Mutating a nanobody against an NlpC/P60 domain

Target, an NlpC/P60 domain-containing protein from Thioalkalivibrio (possibly one domain of it): MSPTPEAGLERSEVVLTALGHLDTPYQYGGTDATGLDCSALVQRAYREAGRAVPRTTRDQARAATRREGPPTPGDVVFFAINGNQIDHVGVYVGDGRFVHAPSARGQVRIEHLDNPYWAPRTRFAGHFFN

Starting nanobody: QVQLQQSGGGLVQAGGSLRLSCAASGRTSSIFVVGWFRQAPGKEREFVGGITWGSSKTTYADSVRGRFTISRDDAKATVYLQMNSLKPEDTAVYYCATILRDPVGSRVISYLIWGQGTQVTVSS

The predicted pose of the binder on its target:
């Protein structure tokens, strides 16, 4: 049996909400359109789809259902930037692209998973649709 | 507030092209991003592509990359989905959607609005 329309709608809402935050400035500890950090972007996107997720990247990584295989739009992707511990997260939006709030860039933006900076730092993809 | 009116669908043979339109009316200055989605019978609605209003950055799902292009016409407050090299598996109801961003006090609140859907049927 095919997935329900509601399941597809939730993923669509996550993706569209993440895209709706493009150009929002990064702010450590930020939670709204005046400033966001990476895990707050994920939390905001999933809240629009009716899903509560943990506030911090570490807790999100622990709570996420890990994706077996390639990511699907609406999944989240976890990264290790500063060593081996997961410390960054973004929303996968398809075509190898994710939306995230990078502190180094100052605003929410789209990047590619195969980018030479991001590819070696990628750890796993997951989701919160359970 | 904002309404999205879709047009441009129909029946086309494999290999053909269609252009879908998503015309916004009302308080269009609140539009932040427009996305295209599709839903085949019995399947979940899936992301096709999107375009930001300010920077006009686009993104596409893997299944349509290189075949579909999103563009916008600011004067008409309209977003287009140009679909080329169509395949039978592109058959679906296509939806546009937008996030509106409204200030409320010191916060910005976001609302999701959907268009009515446009059927695209690709015959082999």

The site is a largely helical face of the target, including L16, L19 and G20, bordered by loop residues such as L22 and D95. The nanobody meets it with all three CDR loops and with framework residues such as F37, F47 and W114. Numbering is sequential along each chain, not by an antibody scheme.

Every structure and every verdict on binding here comes from computation, not experiment. Mutations are always in the nanobody, and each variant is built on and compared with the incumbent, the best design so far.

1. What does T52V do in CDR2? Result: predicted binding is essentially unchanged, and the starting design stays. Threonine rests against target L22, whereas the similarly shaped valine only grazes L19 and L22. Trading a hydroxyl for a methyl seems to offer little here.

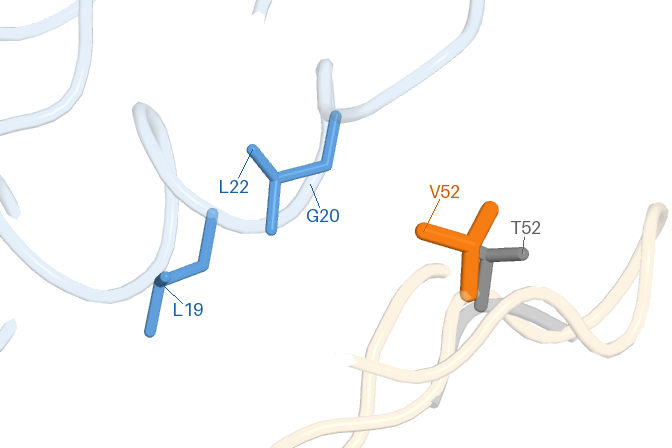
T52V near target L19, G20 and L22, with the old side chain gray, the new one orange and target residues blue. In every panel, a dashed line is a polar contact in that particular model; the text counts only contacts that most of the models share.

2. How does G35K/T98E, in CDR1 and CDR3, fare? Result: it scores far below the incumbent. Both original residues just brush target L16, and the variant has no reliable modelled pose. Long, charged side chains probably fit badly beside this leucine, though the two mutations cannot be judged separately.

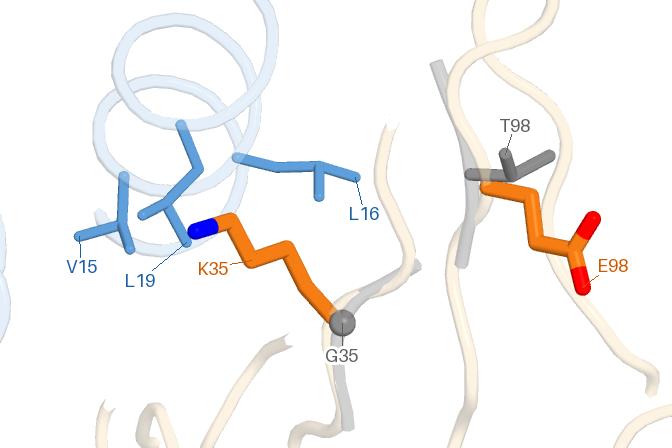
G35K/T98E laid onto the earlier pose, with target V15, L16 and L19.

3. What follows from Y111R in CDR3? Result: it is predicted to strengthen binding and becomes the incumbent. The tyrosine has no lasting contact with the target, while arginine forms a salt bridge with target E13. A long, positive side chain plausibly suits this acidic edge of the site.

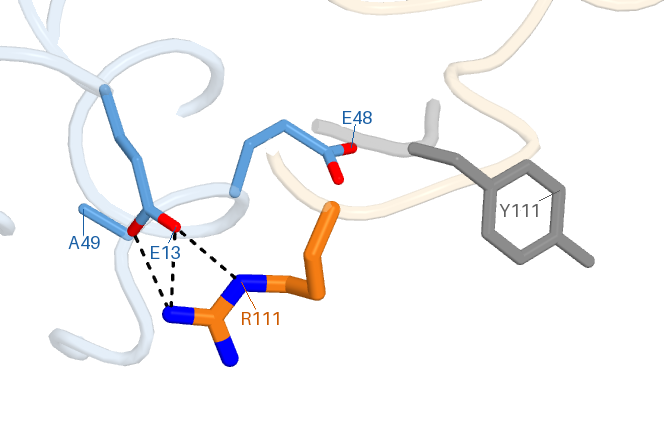
Y111R with target E13, E48 and A49.

4. What about G35L alone? Result: predicted binding is sharply reduced. Glycine sits at the edge of contact with target L16, and with leucine no dependable pose emerges. Since a hydrophobic replacement also fares badly, the likely problem is room: the absence of a side chain may let the two surfaces meet.

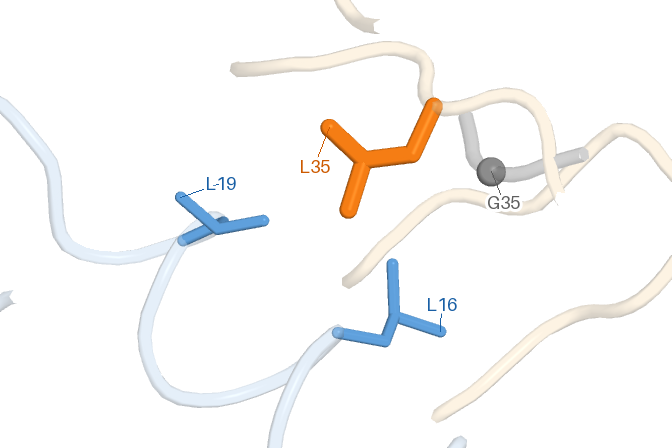
G35L with target L16 and L19.

5. How does I99Y/R107V/L112I in CDR3 compare? Result: it scores above the incumbent and replaces it. Isoleucine 99 touches target L16 and T17; tyrosine keeps these, extends to G20, H21 and E48, and hydrogen-bonds to H21. Nanobody position 107 stays clear of the target, and I112 retains target E13 and L16 but gives up S12. Nanobody R101 also gains contact with target H21, and nanobody S110 a hydrogen bond to target E48. The ring's reach is an attractive explanation, but the credit belongs to the set.

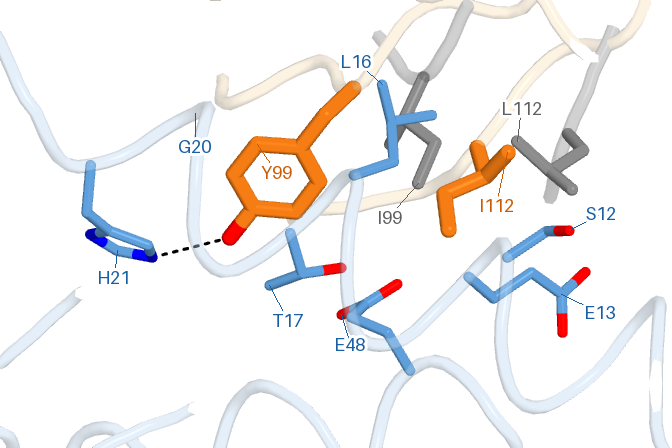
I99Y and L112I with target S12, E13, L16, T17, G20, H21 and E48.

6. What is the effect of F32K/V108T? Result: predicted binding is improved, and both mutations are carried forward. In CDR1, phenylalanine lies against target G20 and T24, while lysine keeps only G20. Position 108 in CDR3 makes no regular contact before or after. The contacts do not explain the gain.

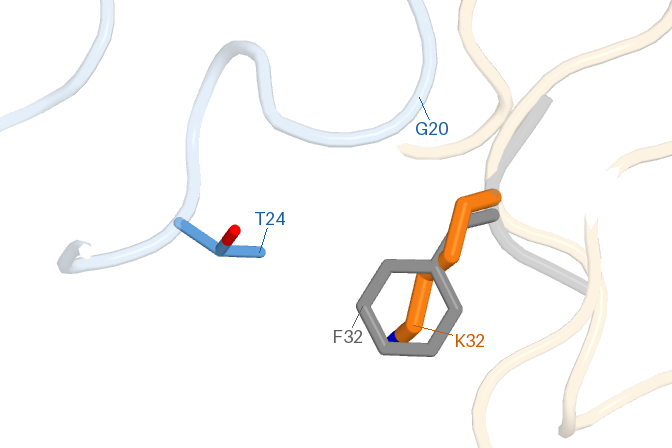
F32K with target G20 and T24.

7. What happens with Y99I/L112L's starting pair restored, that is, Y99I/I112L? Result: the pair is predicted to weaken binding. I99 holds target L16 and T17 but loses G20, H21 and E48, while L112 keeps E13 and loses L16. This suggests that Y99 and I112, together or singly, contribute to the gain in variant 5.

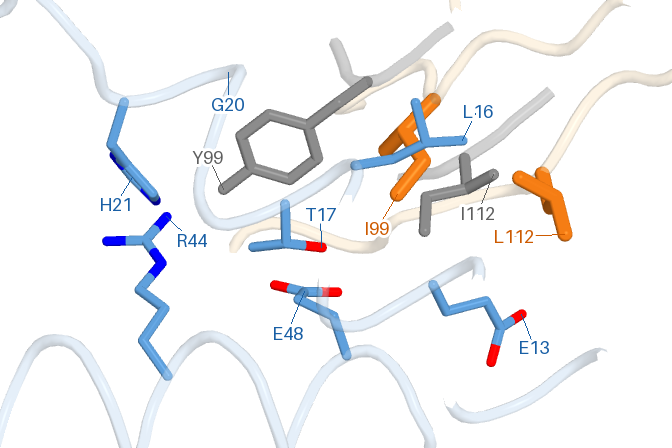
Y99I/I112L with target E13, L16, T17, G20, H21, R44 and E48.

8. Where does V33L/T52F, in CDR1 and CDR2, land? Result: it scores below the incumbent. F52 adds target L19 to the threonine's contact with L22, but L33 keeps only L16 and L19, losing G20. The hydrogen bond from nanobody S55 to target D23 also disappears. The extra bulk may hold these loops away from the surface.

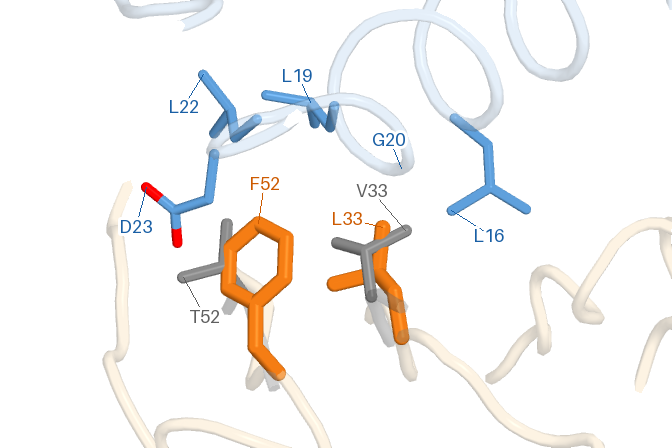
V33L/T52F with target L16, L19, G20, L22 and D23.

9. What does G54S do in CDR2? Result: it is predicted to be harmless, but the incumbent stays. Glycine makes no stable contact, serine skims target D23, and nanobody K57 gains a salt bridge to that aspartate. Such peripheral charge pairs may add little because water competes for both partners.

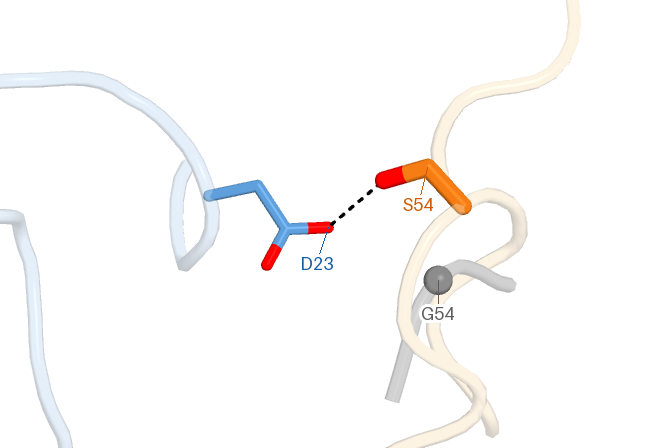
G54S with target D23.

10. How does G35H/Y99K fare? Result: it is predicted to be very harmful. The pose shifts: H35 touches target L9 and hydrogen-bonds to S12, away from the glycine's place by L16. K99 abandons all the tyrosine's partners for a salt bridge with target E13. Crowding at position 35 would fit the earlier variants, although losing the tyrosine may also matter.

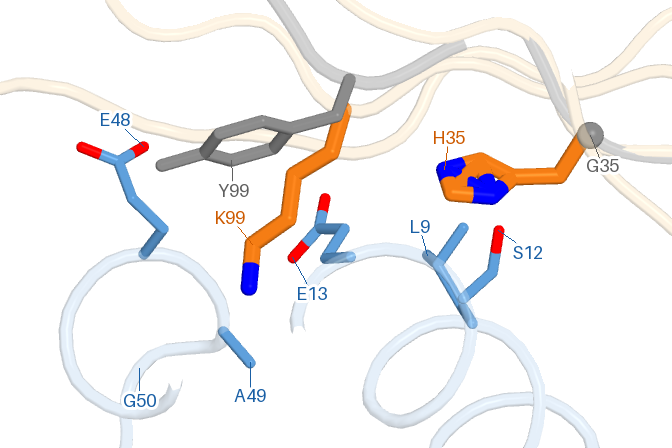
G35H/Y99K, the old binder laid onto the new pose, with target L9, S12, E13, E48, A49 and G50.

11. What comes of V33A/S56G/K57L? Result: predicted binding is about the same, so the incumbent remains. Alanine keeps target L19 but loses the valine's contacts with L16 and G20. In CDR2, position 56 stays off the target, and L57 settles against target I110, which lysine only grazes. Gains and losses may cancel.

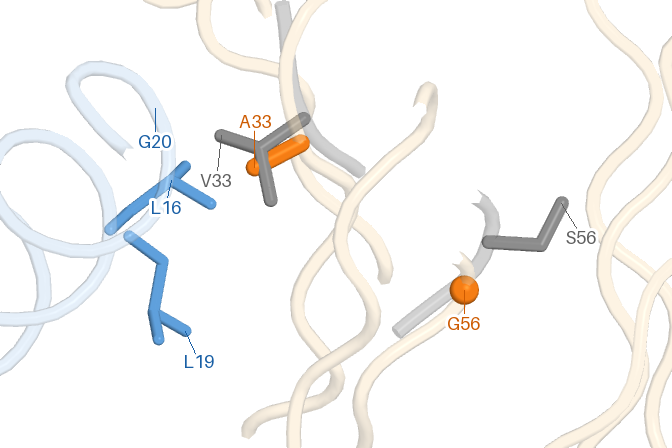
V33A and S56G with target L16, L19 and G20.

12. And V33A/G54S/D102R? Result: it scores level with the incumbent and is not kept. A33 again touches only target L19. S54, unlike the glycine, contacts target D23, with a backbone hydrogen bond, while position 102 in CDR3 stays unengaged. Shrinking position 33 seems tolerable, at least in these combinations.

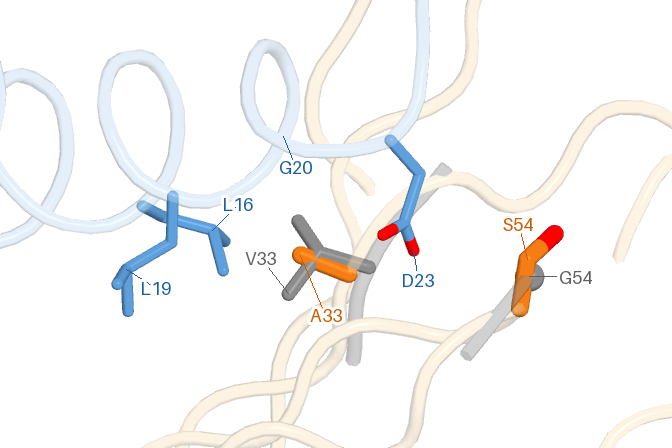
V33A and G54S with target L16, L19, G20 and D23.

13. What does Y99N/I112L do? Result: it is predicted to weaken binding greatly. Asparagine touches target L16 and hydrogen-bonds to T17 and E48, but loses G20 and H21; L112 keeps the isoleucine's partners. Variant 7 differs only in having isoleucine at 99 and loses less, so nonpolar surface appears more useful here than these new hydrogen bonds.

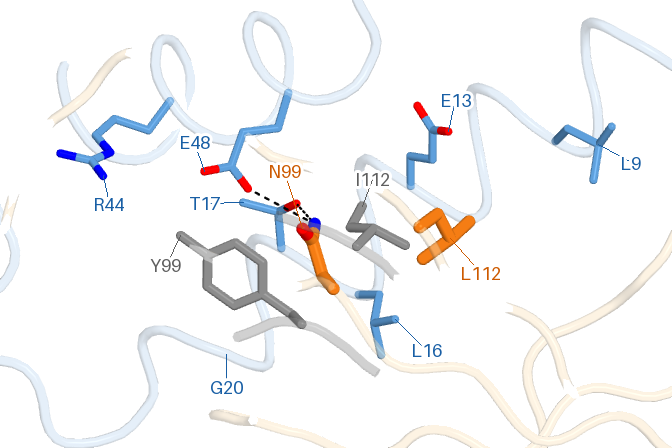
Y99N/I112L with target L9, E13, L16, T17, G20, R44 and E48.

14. How does S55L/T58D/Y99Q compare? Result: predicted binding is reduced. In CDR2, L55 trades the serine's hydrogen bond to target D23 for packing against L22 and D23, and D58 turns a faint contact with target R97 into a backbone hydrogen bond. Q99 keeps target L16 and hydrogen-bonds to T17, but misses G20, H21 and E48. That smaller footprint may be the cost, though it is not isolated.

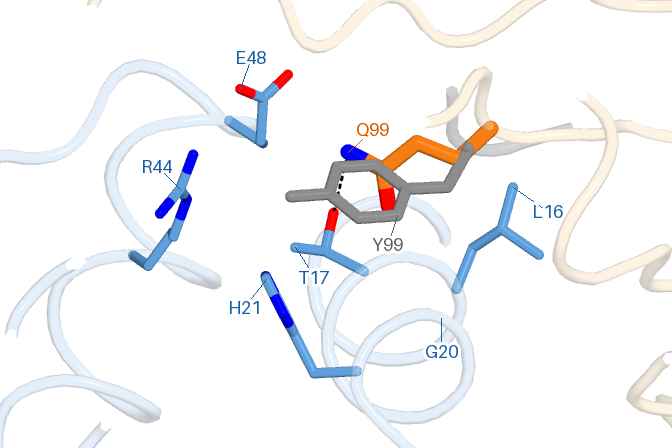
Y99Q with target L16, T17, G20, H21, R44 and E48.

15. What about S55R/Y99I/R111K? Result: the combination is predicted to be harmful. R55 turns the serine's hydrogen bond to target D23 into a salt bridge, while I99 again covers only target L16 and T17. R111, which in the incumbent merely brushes target E48, gives way to a lysine with no lasting contact. The new charge pair apparently cannot offset the losses.

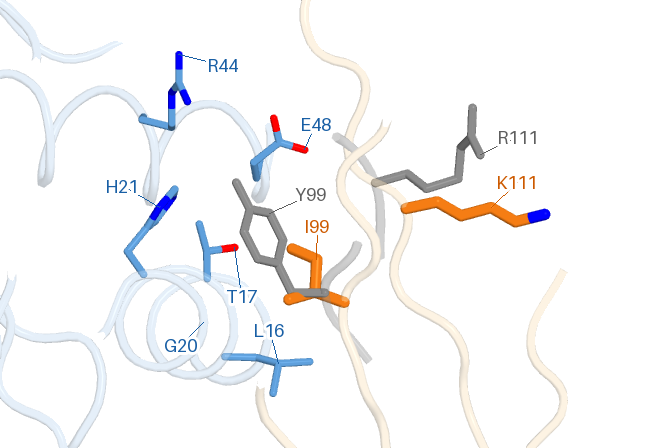
Y99I and R111K with target L16, T17, G20, H21, R44 and E48.

16. Where does T52V/S55R/Y99R land? Result: it scores far below the incumbent. V52 keeps target L22, and R55 again pairs with target D23. R99 lies along target L16 and hydrogen-bonds to T17, but loses G20, H21 and E48. As T52V is neutral in an earlier background, a likely cause is placing a flexible, charged chain where the ring lay.

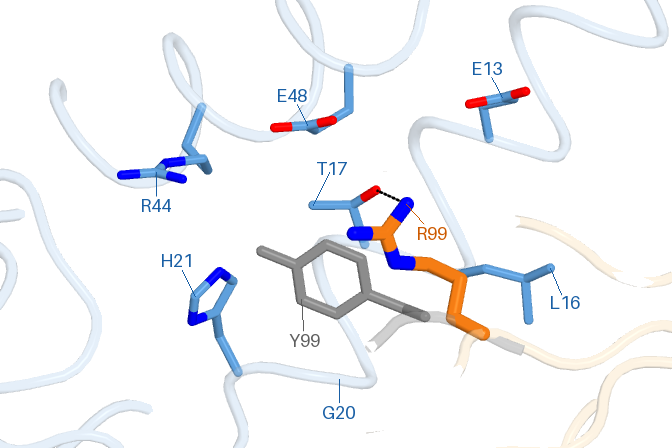
Y99R with target E13, L16, T17, G20, H21, R44 and E48.

The best design overall is variant 6, carrying F32K/I99Y/R107V/V108T/Y111R/L112I. It scores far above the start, and its interface is predicted with confidence.

Final nanobody: QVQLQQSGGGLVQAGGSLRLSCAASGRTSSIKVVGWFRQAPGKEREFVGGITWGSSKTTYADSVRGRFTISRDDAKATVYLQMNSLKPEDTAVYYCATYLRDPVGSVTISRIIWGQGTQVTVSS

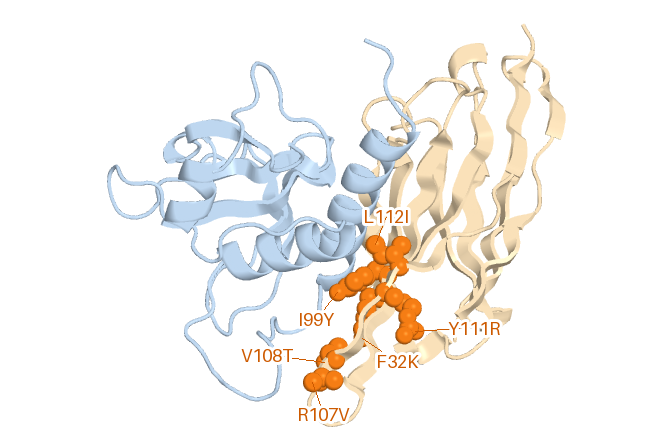
The final complex, target pale blue and nanobody pale orange, with side chains that differ from the start as orange spheres.

What does this target want? The predictions favor close, mostly nonpolar cover for its L16 and L19, supplied by nanobody V33, F37, F47, Y99 and I112, with W114 over target L9 and S12. At nanobody position 99 they favor tyrosine, which spans from target L16 to H21 and E48 and hydrogen-bonds to H21. Every variant replacing it scores lower, although each carries other mutations too.

Around that core, the model pairs nanobody S55 with target D23, S110 with E48, and R65 with D95. Arginine is favored over tyrosine at nanobody position 111, though its salt bridge does not persist in the final model. K32 and T108 are favored as a pair, for reasons the contacts leave open.

The predictions argue against replacing nanobody G35 with anything bulky, enlarging positions 33 and 52 together, or putting a charged or amide side chain at 99. They favor preserving the fit over the target helix above adding hydrogen bonds or salt bridges at its expense.